# A helical minibinder on the mixed helix-and-strand face of MraZ

## The surface and the starting design

The binder covers a patch of its target where exposed strand residues lie between helical segments and short loops. The patch is mixed in character: nonpolar side chains sit close to arginines and a lysine on one part, and to several glutamates on another. The target is MraZ from Paracoccaceae, a member of a conserved family of bacterial transcriptional regulators. The structures and the binding effects described here all come from computation; none has been measured.

Target sequence (MraZ): MARRFRGQFHQKVDAKGRVSIPALFRRVIEACDPDHVDGQRPNLVIHFGPRTQAFLTGYTIEAMDDIDRRIDALPRGSRARRTLELTVHGQSLPTQLDEDGRIVLPQRLRERLGLEGEAFFIAAGDSFQIWKPETFEIEEARTEAWLEEQGPDFDPFSLLPDLPGTDGGA

Starting binder, 74 residues: SVLEKLEELRSLREKIPKDLVKEAEYMIENYEEYMESDSASLKAQFINGAEVLYNYTMPLLAELEAEAEEEEEQ

Computed backbone of the complex, before any changes:
């Protein structure tokens, strides 16, 4: 039923790198995994990205399939396609929840994020992000500062575009 | 309070899905750690997560109870 991630949650990370995915996020992952009908272990994709990225992104199988289709639509051998193959496909970790709803974060990714026993999960629509809690506090402060620069009457919903097909909503 | 909402979810363990009960129990176990933190951000984030869990689970319970009543009519 749920196809979008919502909410934010803290989860402990054990010494072996096991971390529970928040229950509400697991429900989205299951709903968006076409192979999960009778299986107990739903699948997702962790995109770790470039070394400067301070977070990991978790994609549902459905969301990653959409990305894959869009990459496949690029000309074979083009610079754009080759770049996306390297940065998306090559920087992705196929992942499966265990019976207890946990994943294992490889040590290199835990070290890259600087995780010290706790991870912060936050929804980003058809994906979610995993952060070191303290690093996310810095990012959150930057967002708040930007909102303050827009003025006290700024409505963040004004950032939304008009949708195509509405009768001249402009 | 958020703790009261989490304890309500735990008390309903026979009526709501086990994954949601376990999440509530996890939050109860960590409640003091987050609420006693010096970080207002960590407190707000924990409260938000608990509120999201509660607001997701209670309407689901109402749906499950309505479905059970329909099955009894057979």
């Amino acid at each position: 039923m749920a196809r979008r991630f919502r909410g934010q949650f803290h989860q402990k990370v054990d010494a072996k790198g096991r971390v529970s995915i928040p229950a509400l996020f697991r429900r989205v992952i299951e709903a968006c995994d076409p192979d999960h009908v009778d299986g107990q272990r739903p699948n997702l994709v962790i995109h770790f990205g470039p070394r400067t990225q301070a977070f990991l992104t978790g994609y549902t199988i459905e969301a990653m399939d959409d990305i894959d289709r869009r990459i496949d639509a690029l000309p074979r051998g083009s610079r754009a396609r080759r770049t996306l193959e390297l940065t998306v496909h090559g920087q992705s970790l196929p992942t499966q929840l265990d019976e207890d709803g946990r994943i294992v974060l490889p040590q290199r990714l835990r070290e890259r994020l600087g995780l010290e026993g706790e991870a912060f999960f936050i929804a980003a629509g058809d994906s979610f992000q995993i952060w070191k809690p303290e690093t996310f506090e810095i990012e959150e402060a930057r967002t708040e500062a930007w909102l303050e620069e827009q003025g006290p009457d700024f409505d963040p919903f004004s950032l939304l575009p008009d949708l195509p097909g509405t009768d001249g909503g402009a | 309070s958020v703790l009261e909402k989490l304890e309500e979810l735990r008390s309903l363990r026979e009526k709501i899905p086990k994954d949601l009960v376990k999440e509530a129990e996890y939050m109860i176990e960590n409640y003091e750690e987050y609420m006693e933190s010096d970080s207002a951000s960590l407190k707000a984030q924990f409260i938000n997560g608990a509120e999201v869990l509660y607001n997701y689970t209670m309407p689901l319970l109402a749906e499950l109870e309505a479905e059970a009543e329909e099955e009894e009519e057979q």

The binder uses its second and third helices, and the loop between them, to make contact. From helix 2, Asp19 forms a salt bridge with target Arg27, and Leu20 rests against the same arginine. Glu23 hydrogen-bonds to target Gln11 and to the backbone of Ala23. Further along, Tyr26 covers Gln11 and Lys12, Met27 meets Phe9, Glu33 pairs with Lys12, and Tyr34 contacts His10 and Glu118. Ser39, in the loop, hydrogen-bonds to Glu137. From helix 3, Ser41 reaches Glu137 and Glu140, Gln45 lies over Gln8, His10 and Phe120, Asn48 touches Gln8, Val52 touches Gly7, and Tyr56 contacts Leu24 and Arg27.

Each round below tests one or two substitutions against the reference, meaning the best design so far.

## Round 1: Leu20Tyr and Met27Leu

This round changes two nonpolar residues of helix 2, Leu20Tyr and Met27Leu. The pair is expected to be a far weaker binder, and the starting design remains the reference. Before the change, Leu20 packs against target Arg27 and Met27 against Phe9. Afterwards the model finds no placement it can trust, so there are no new contacts to interpret. The larger, partly polar tyrosine may fit poorly where leucine sat, but the two substitutions are not separated here.

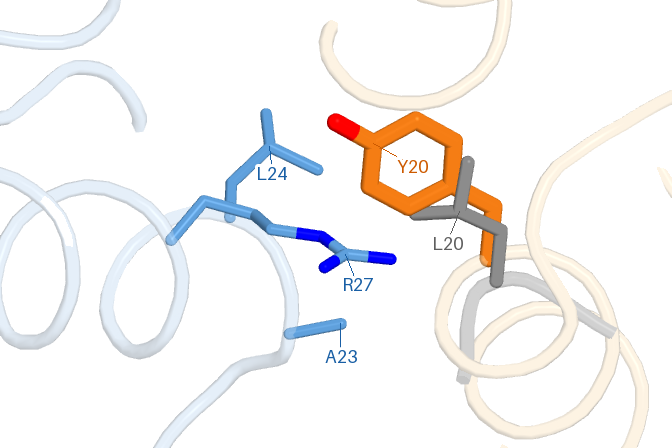
Close-up of Leu20Tyr, with the old side chain in gray, the new one in orange and target residues Ala23, Leu24 and Arg27 in blue. Each close-up shows one of several predicted models, with close polar atoms joined by dashes; only those that persist from model to model count as bonds in the text.

## Round 2: Tyr26Phe and Gln45His

Tyr26Phe removes a hydroxyl from helix 2, while Gln45His puts an aromatic ring on helix 3. Together they rank higher by the model, and both are carried forward into a new reference. Phe26 still covers target Gln11 and Lys12 but no longer hydrogen-bonds to the Lys12 backbone. His45 keeps its contact with His10 and Phe120, adds Phe136, and exchanges a hydrogen bond to His10 for one to Glu140. Ser41 loses its own hydrogen bond to Glu140. Histidine plausibly suits this spot because it is both aromatic and polar, facing two phenylalanines and a glutamate, though the gain belongs to the pair.

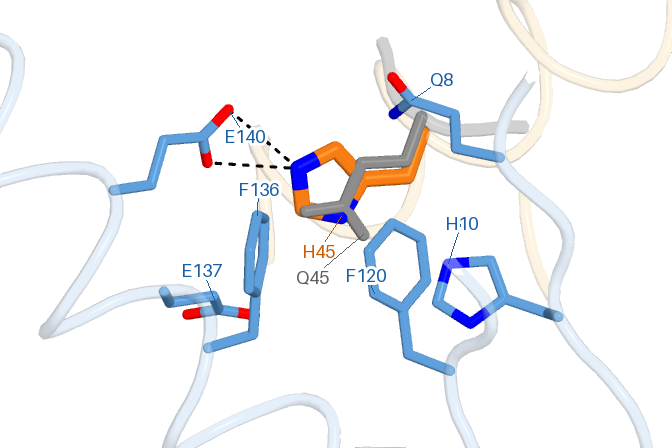
Close-up of Gln45His with target residues Gln8, His10, Phe120, Phe136, Glu137 and Glu140.

## Round 3: Leu53Asn

Leu53Asn places a polar amide on helix 3, at the edge of the interface. Predicted affinity is far lower, and the reference stands. Leu53 makes only slight contact with target Leu24, and Asn53 does much the same; Asp19 even gains a contact with Ala23. The interface contacts therefore do not account for so large a drop. Leucine's nonpolar character may matter here in some way that those contacts do not show.

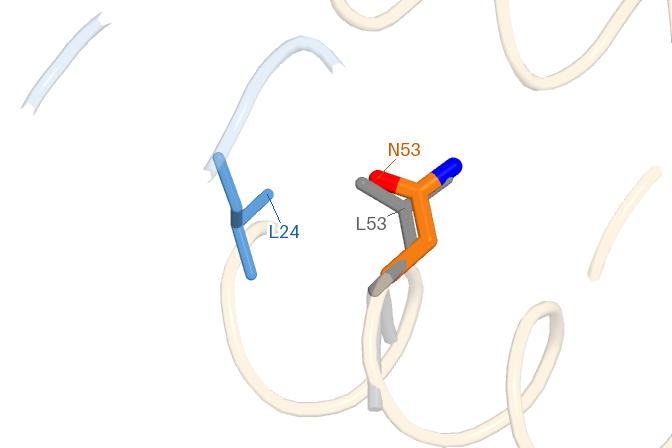
Close-up of Leu53Asn beside target residue Leu24.

## Round 4: Gly49Tyr and Leu53Trp

Here two large aromatic residues enter helix 3 through Gly49Tyr and Leu53Trp. The double variant is much less likely to bind, by the model, and is set aside. In the reference, Gly49 lies lightly against target Gln8 and Phe9, and Leu53 lightly against Leu24. With both rings in place, no reliable arrangement on the target emerges. Added bulk is a reasonable suspect, since both positions sit close to the target, but the round cannot say which substitution does the harm.

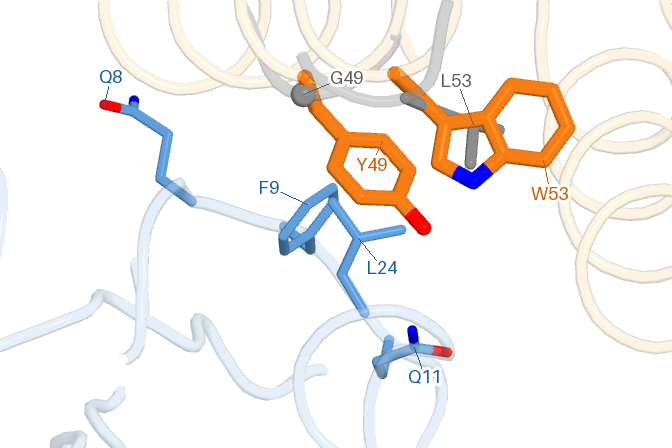
Close-up of Gly49Tyr and Leu53Trp, laid onto the earlier design's pose, with target residues Gln8, Phe9, Gln11 and Leu24.

## Round 5: Glu33Leu and Val52Met

Glu33Leu replaces a charged residue on helix 2, and Val52Met lengthens a nonpolar one on helix 3. The combination is inferior by the score, and the reference does not change. Glu33 forms a salt bridge with target Lys12, although it also lies near the like-charged Glu118; Leu33 only grazes Lys12. Met52 keeps the contacts of Val52 with Gly7 and Phe9 and extends them to Arg6 and Leu24, while Leu42 settles against Glu137. The lost charge pairing may outweigh this wider nonpolar contact, although the two changes were tested only together.

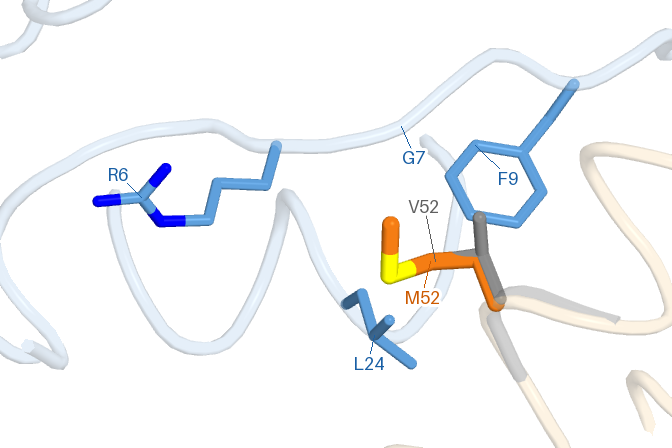
Close-up of Val52Met with target residues Arg6, Gly7, Phe9 and Leu24.

## Round 6: Val2Arg and His45Phe

Val2Arg adds a positive charge to helix 1, and His45Phe exchanges the histidine of helix 3 for a purely nonpolar ring. This pair ranks far lower in the predictions, so His45 and Val2 both stay. Val2 has no lasting contact with the target, whereas His45 touches His10, Phe120 and Phe136 and hydrogen-bonds to Glu140. The variant has no dependable predicted placement. Phenylalanine cannot supply a side-chain hydrogen bond to Glu140, which may contribute, but a role for Val2Arg cannot be excluded.

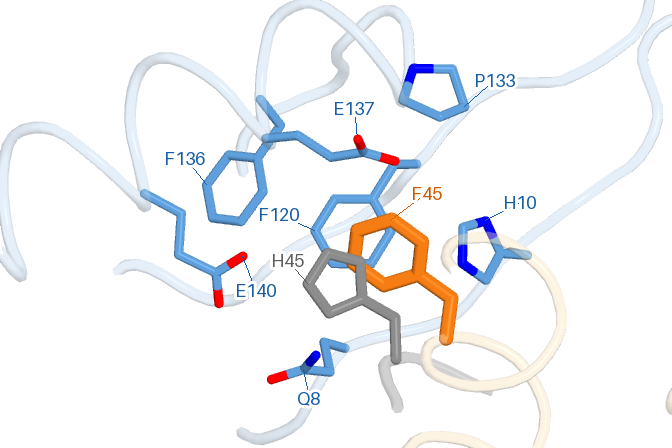
Close-up of His45Phe, laid onto the earlier design's pose, with target residues Gln8, His10, Phe120, Pro133, Phe136, Glu137 and Glu140.

## Round 7: Leu42Arg

Leu42Arg turns a nonpolar residue near the start of helix 3 into a positively charged one. It is expected to be a stronger binder and becomes the new reference. Leu42 has only light contact with target His10, Pro133 and Glu137. Arg42 instead forms a salt bridge with Glu118. Because this substitution was made alone, the predicted gain is its own, and the likely reason is opposite charge: the target is rich in glutamate here.

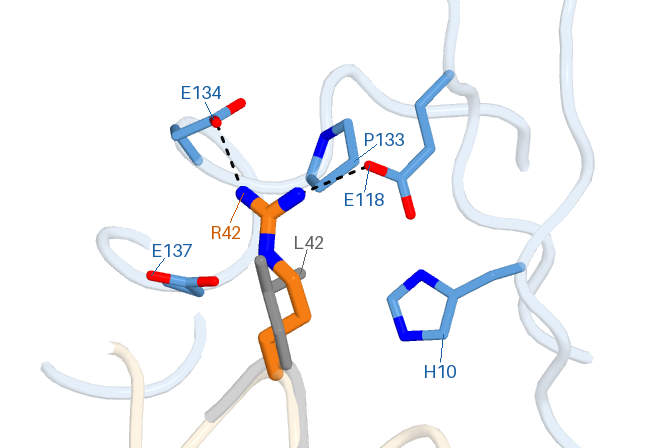
Close-up of Leu42Arg with target residues His10, Glu118, Pro133, Glu134 and Glu137.

## Round 8: Leu20Ala

Leu20Ala trims the helix 2 leucine to a single methyl group. The model expects a much weaker binder, and Leu20 is kept. The leucine packs against target Arg27; the alanine is left with faint contact to Ala23 and Arg27. His45 gains a contact with Gln8, which does not make up for the change. The simplest inference is that alanine is too small to cover this part of the surface.

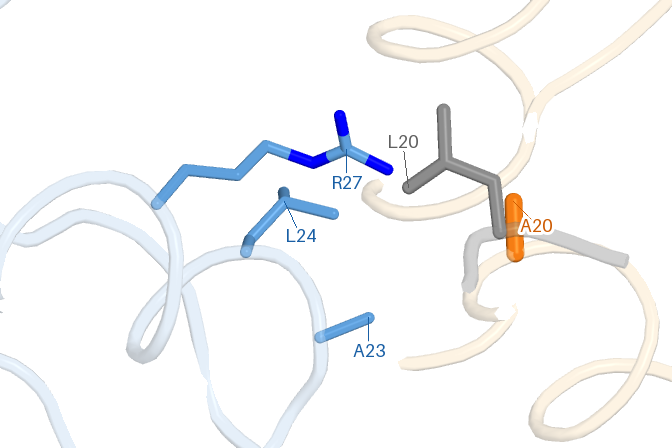
Close-up of Leu20Ala with target residues Ala23, Leu24 and Arg27.

## Round 9: Tyr56Gly

Tyr56Gly removes an entire aromatic side chain from helix 3. Predicted affinity is essentially unchanged, and the reference is retained. Tyr56 packs on target Leu24 and Arg27, while Gly56 leaves only a trace of contact with Leu24. Elsewhere, Asp19 forms a salt bridge with Arg26, and Leu20 spreads onto Ala23 and Leu24. These new contacts may offset the lost ring.

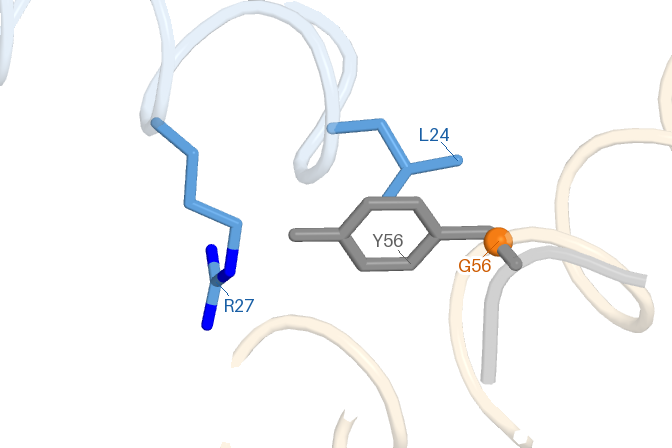
Close-up of Tyr56Gly with target residues Leu24 and Arg27.

## Round 10: Tyr56Phe

Tyr56Phe keeps the ring and removes only its hydroxyl. The variant ranks level with the reference, which stays in place. Phe56 packs on target Leu24 and Arg27 just as Tyr56 does. The hydroxyl therefore seems to add little, in keeping with the previous round, where even the whole side chain proved dispensable in the prediction.

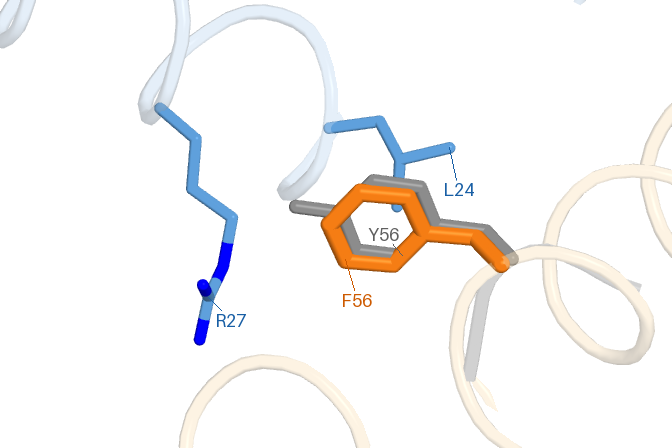
Close-up of Tyr56Phe with target residues Leu24 and Arg27.

## Round 11: Glu23Asp and Arg42Asp

Glu23Asp shortens an acidic side chain on helix 2, and Arg42Asp reverses a charge on helix 3. The double variant is less likely to bind, by the model, and neither change is adopted. Asp23 still hydrogen-bonds to the backbone of target Ala23 and gains a salt bridge with Arg26, but it loses the hydrogen bond to Gln11. Asp42 gives up the salt bridge with Glu118 and merely brushes His10. A negative charge in this glutamate-rich area is a plausible cause, though the substitutions were not tried separately.

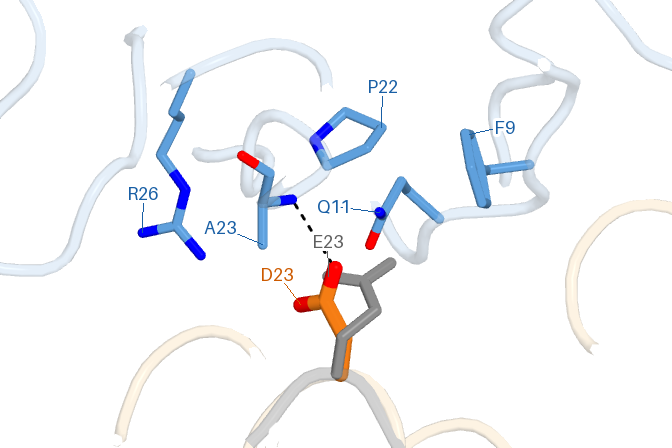
Close-up of Glu23Asp with target residues Phe9, Gln11, Pro22, Ala23 and Arg26.

## Round 12: Glu23Trp

Glu23Trp puts a large aromatic residue in place of the helix 2 glutamate. It is far inferior by the score, and Glu23 remains. The tryptophan gains broad contact with target Phe9, Gln11, Pro22 and Ala23 but forfeits both hydrogen bonds, to Gln11 and to the Ala23 backbone. Met27 and Val52 also lose their contacts with Phe9. The bulky ring probably displaces these neighbors, so more contact at one position does not mean a better interface.

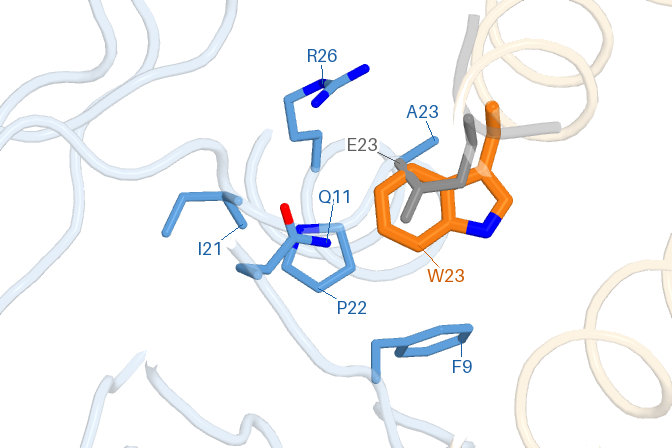
Close-up of Glu23Trp with target residues Phe9, Gln11, Ile21, Pro22, Ala23 and Arg26.

## Round 13: Ser39Gly

Ser39Gly strips the side chain from a residue in the loop between helices 2 and 3. The prediction barely moves, and the reference is kept. Ser39 hydrogen-bonds to target Glu137, whereas Gly39 has no lasting contact. That single hydrogen bond appears to contribute little to the predicted affinity.

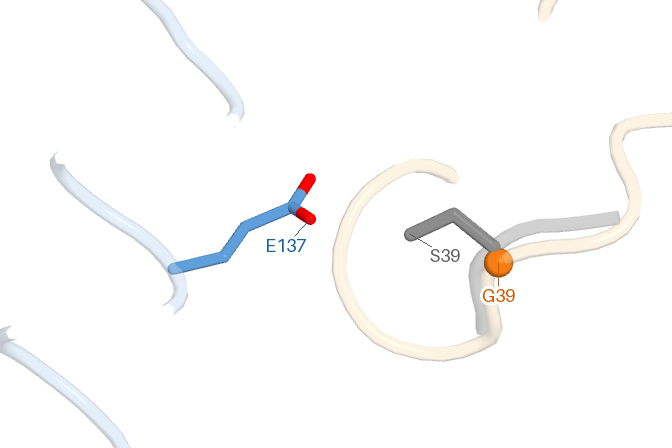
Close-up of Ser39Gly with target residue Glu137.

## Round 14: Ser39Arg

Ser39Arg brings a long, positively charged side chain to the same loop position. It is expected to be a much weaker binder and is not carried forward. Opposite charge might seem to favor arginine near target Glu137, yet the model arrives at no trustworthy placement. Since glycine is tolerated here, loss of the serine hydrogen bond is unlikely to be the cause; the size of arginine may be, but no contacts are available to confirm it.

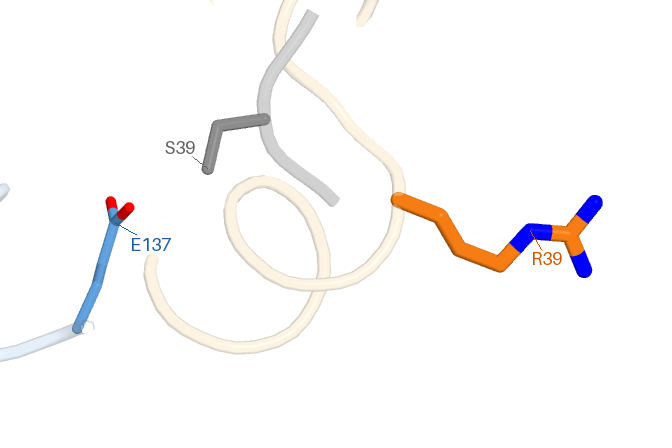
Close-up of Ser39Arg, laid onto the earlier design's pose, with target residue Glu137.

## Round 15: Glu23His

Glu23His returns to helix 2 with a ring smaller than tryptophan and still polar. Its predicted affinity matches that of the reference, which is left as it was. His23 keeps the hydrogen bond to the backbone of target Ala23, loses the one to Gln11, and adds contact with Phe9 and Pro22. Met27 loses its contact with Phe9. Keeping the backbone hydrogen bond may be what separates histidine from tryptophan here.

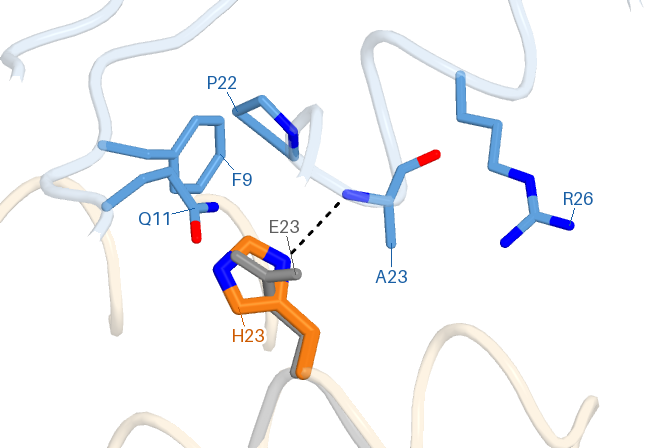
Close-up of Glu23His with target residues Phe9, Gln11, Pro22, Ala23 and Arg26.

## The final design

The best design overall is the reference set in round 7. It carries Tyr26Phe, Gln45His and Leu42Arg, and is predicted to bind far more strongly than the starting design.

Final binder: SVLEKLEELRSLREKIPKDLVKEAEFMIENYEEYMESDSASRKAHFINGAEVLYNYTMPLLAELEAEAEEEEEQ

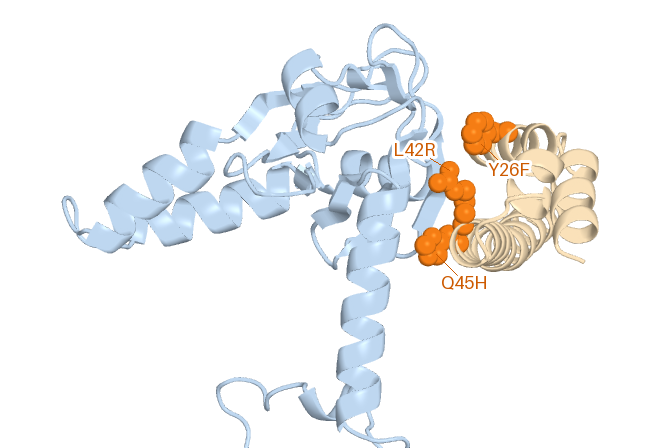
The whole final complex, with the target in pale blue, the binder in pale orange and the side chains that differ from the start as orange spheres.

## What this target wants from a binder

The predictions favor a nonpolar side chain of leucine's size at position 20, against target Arg27. Alanine is too small by the model, and tyrosine fares badly in a pair. Position 23 calls for a polar side chain that can hydrogen-bond to the Ala23 backbone: glutamate and histidine rank alike, while tryptophan ranks far lower.

On helix 3, the clearest single lesson is at position 42, where arginine is favored opposite Glu118. Aspartate there appears in a weaker pair, which fits but does not prove the point. Position 45 seems to suit histidine, which can meet Phe120 and Phe136 while hydrogen-bonding to Glu140, though its evidence also comes from pairs. Leucine is preferred over asparagine at position 53 for reasons the contacts leave open.

Glu33, opposite Lys12, is probably worth keeping, though it was tested only alongside another change. Positions 39 and 56 are more forgiving: each tolerates glycine, and 56 also accepts phenylalanine, but arginine at 39 is strongly disfavored.

What to avoid, by these predictions, is bulk added close to the surface without regard for its neighbors, and negative charge facing the target's glutamates. Chemistry that complements the patch counts for more than the sheer number of contacts.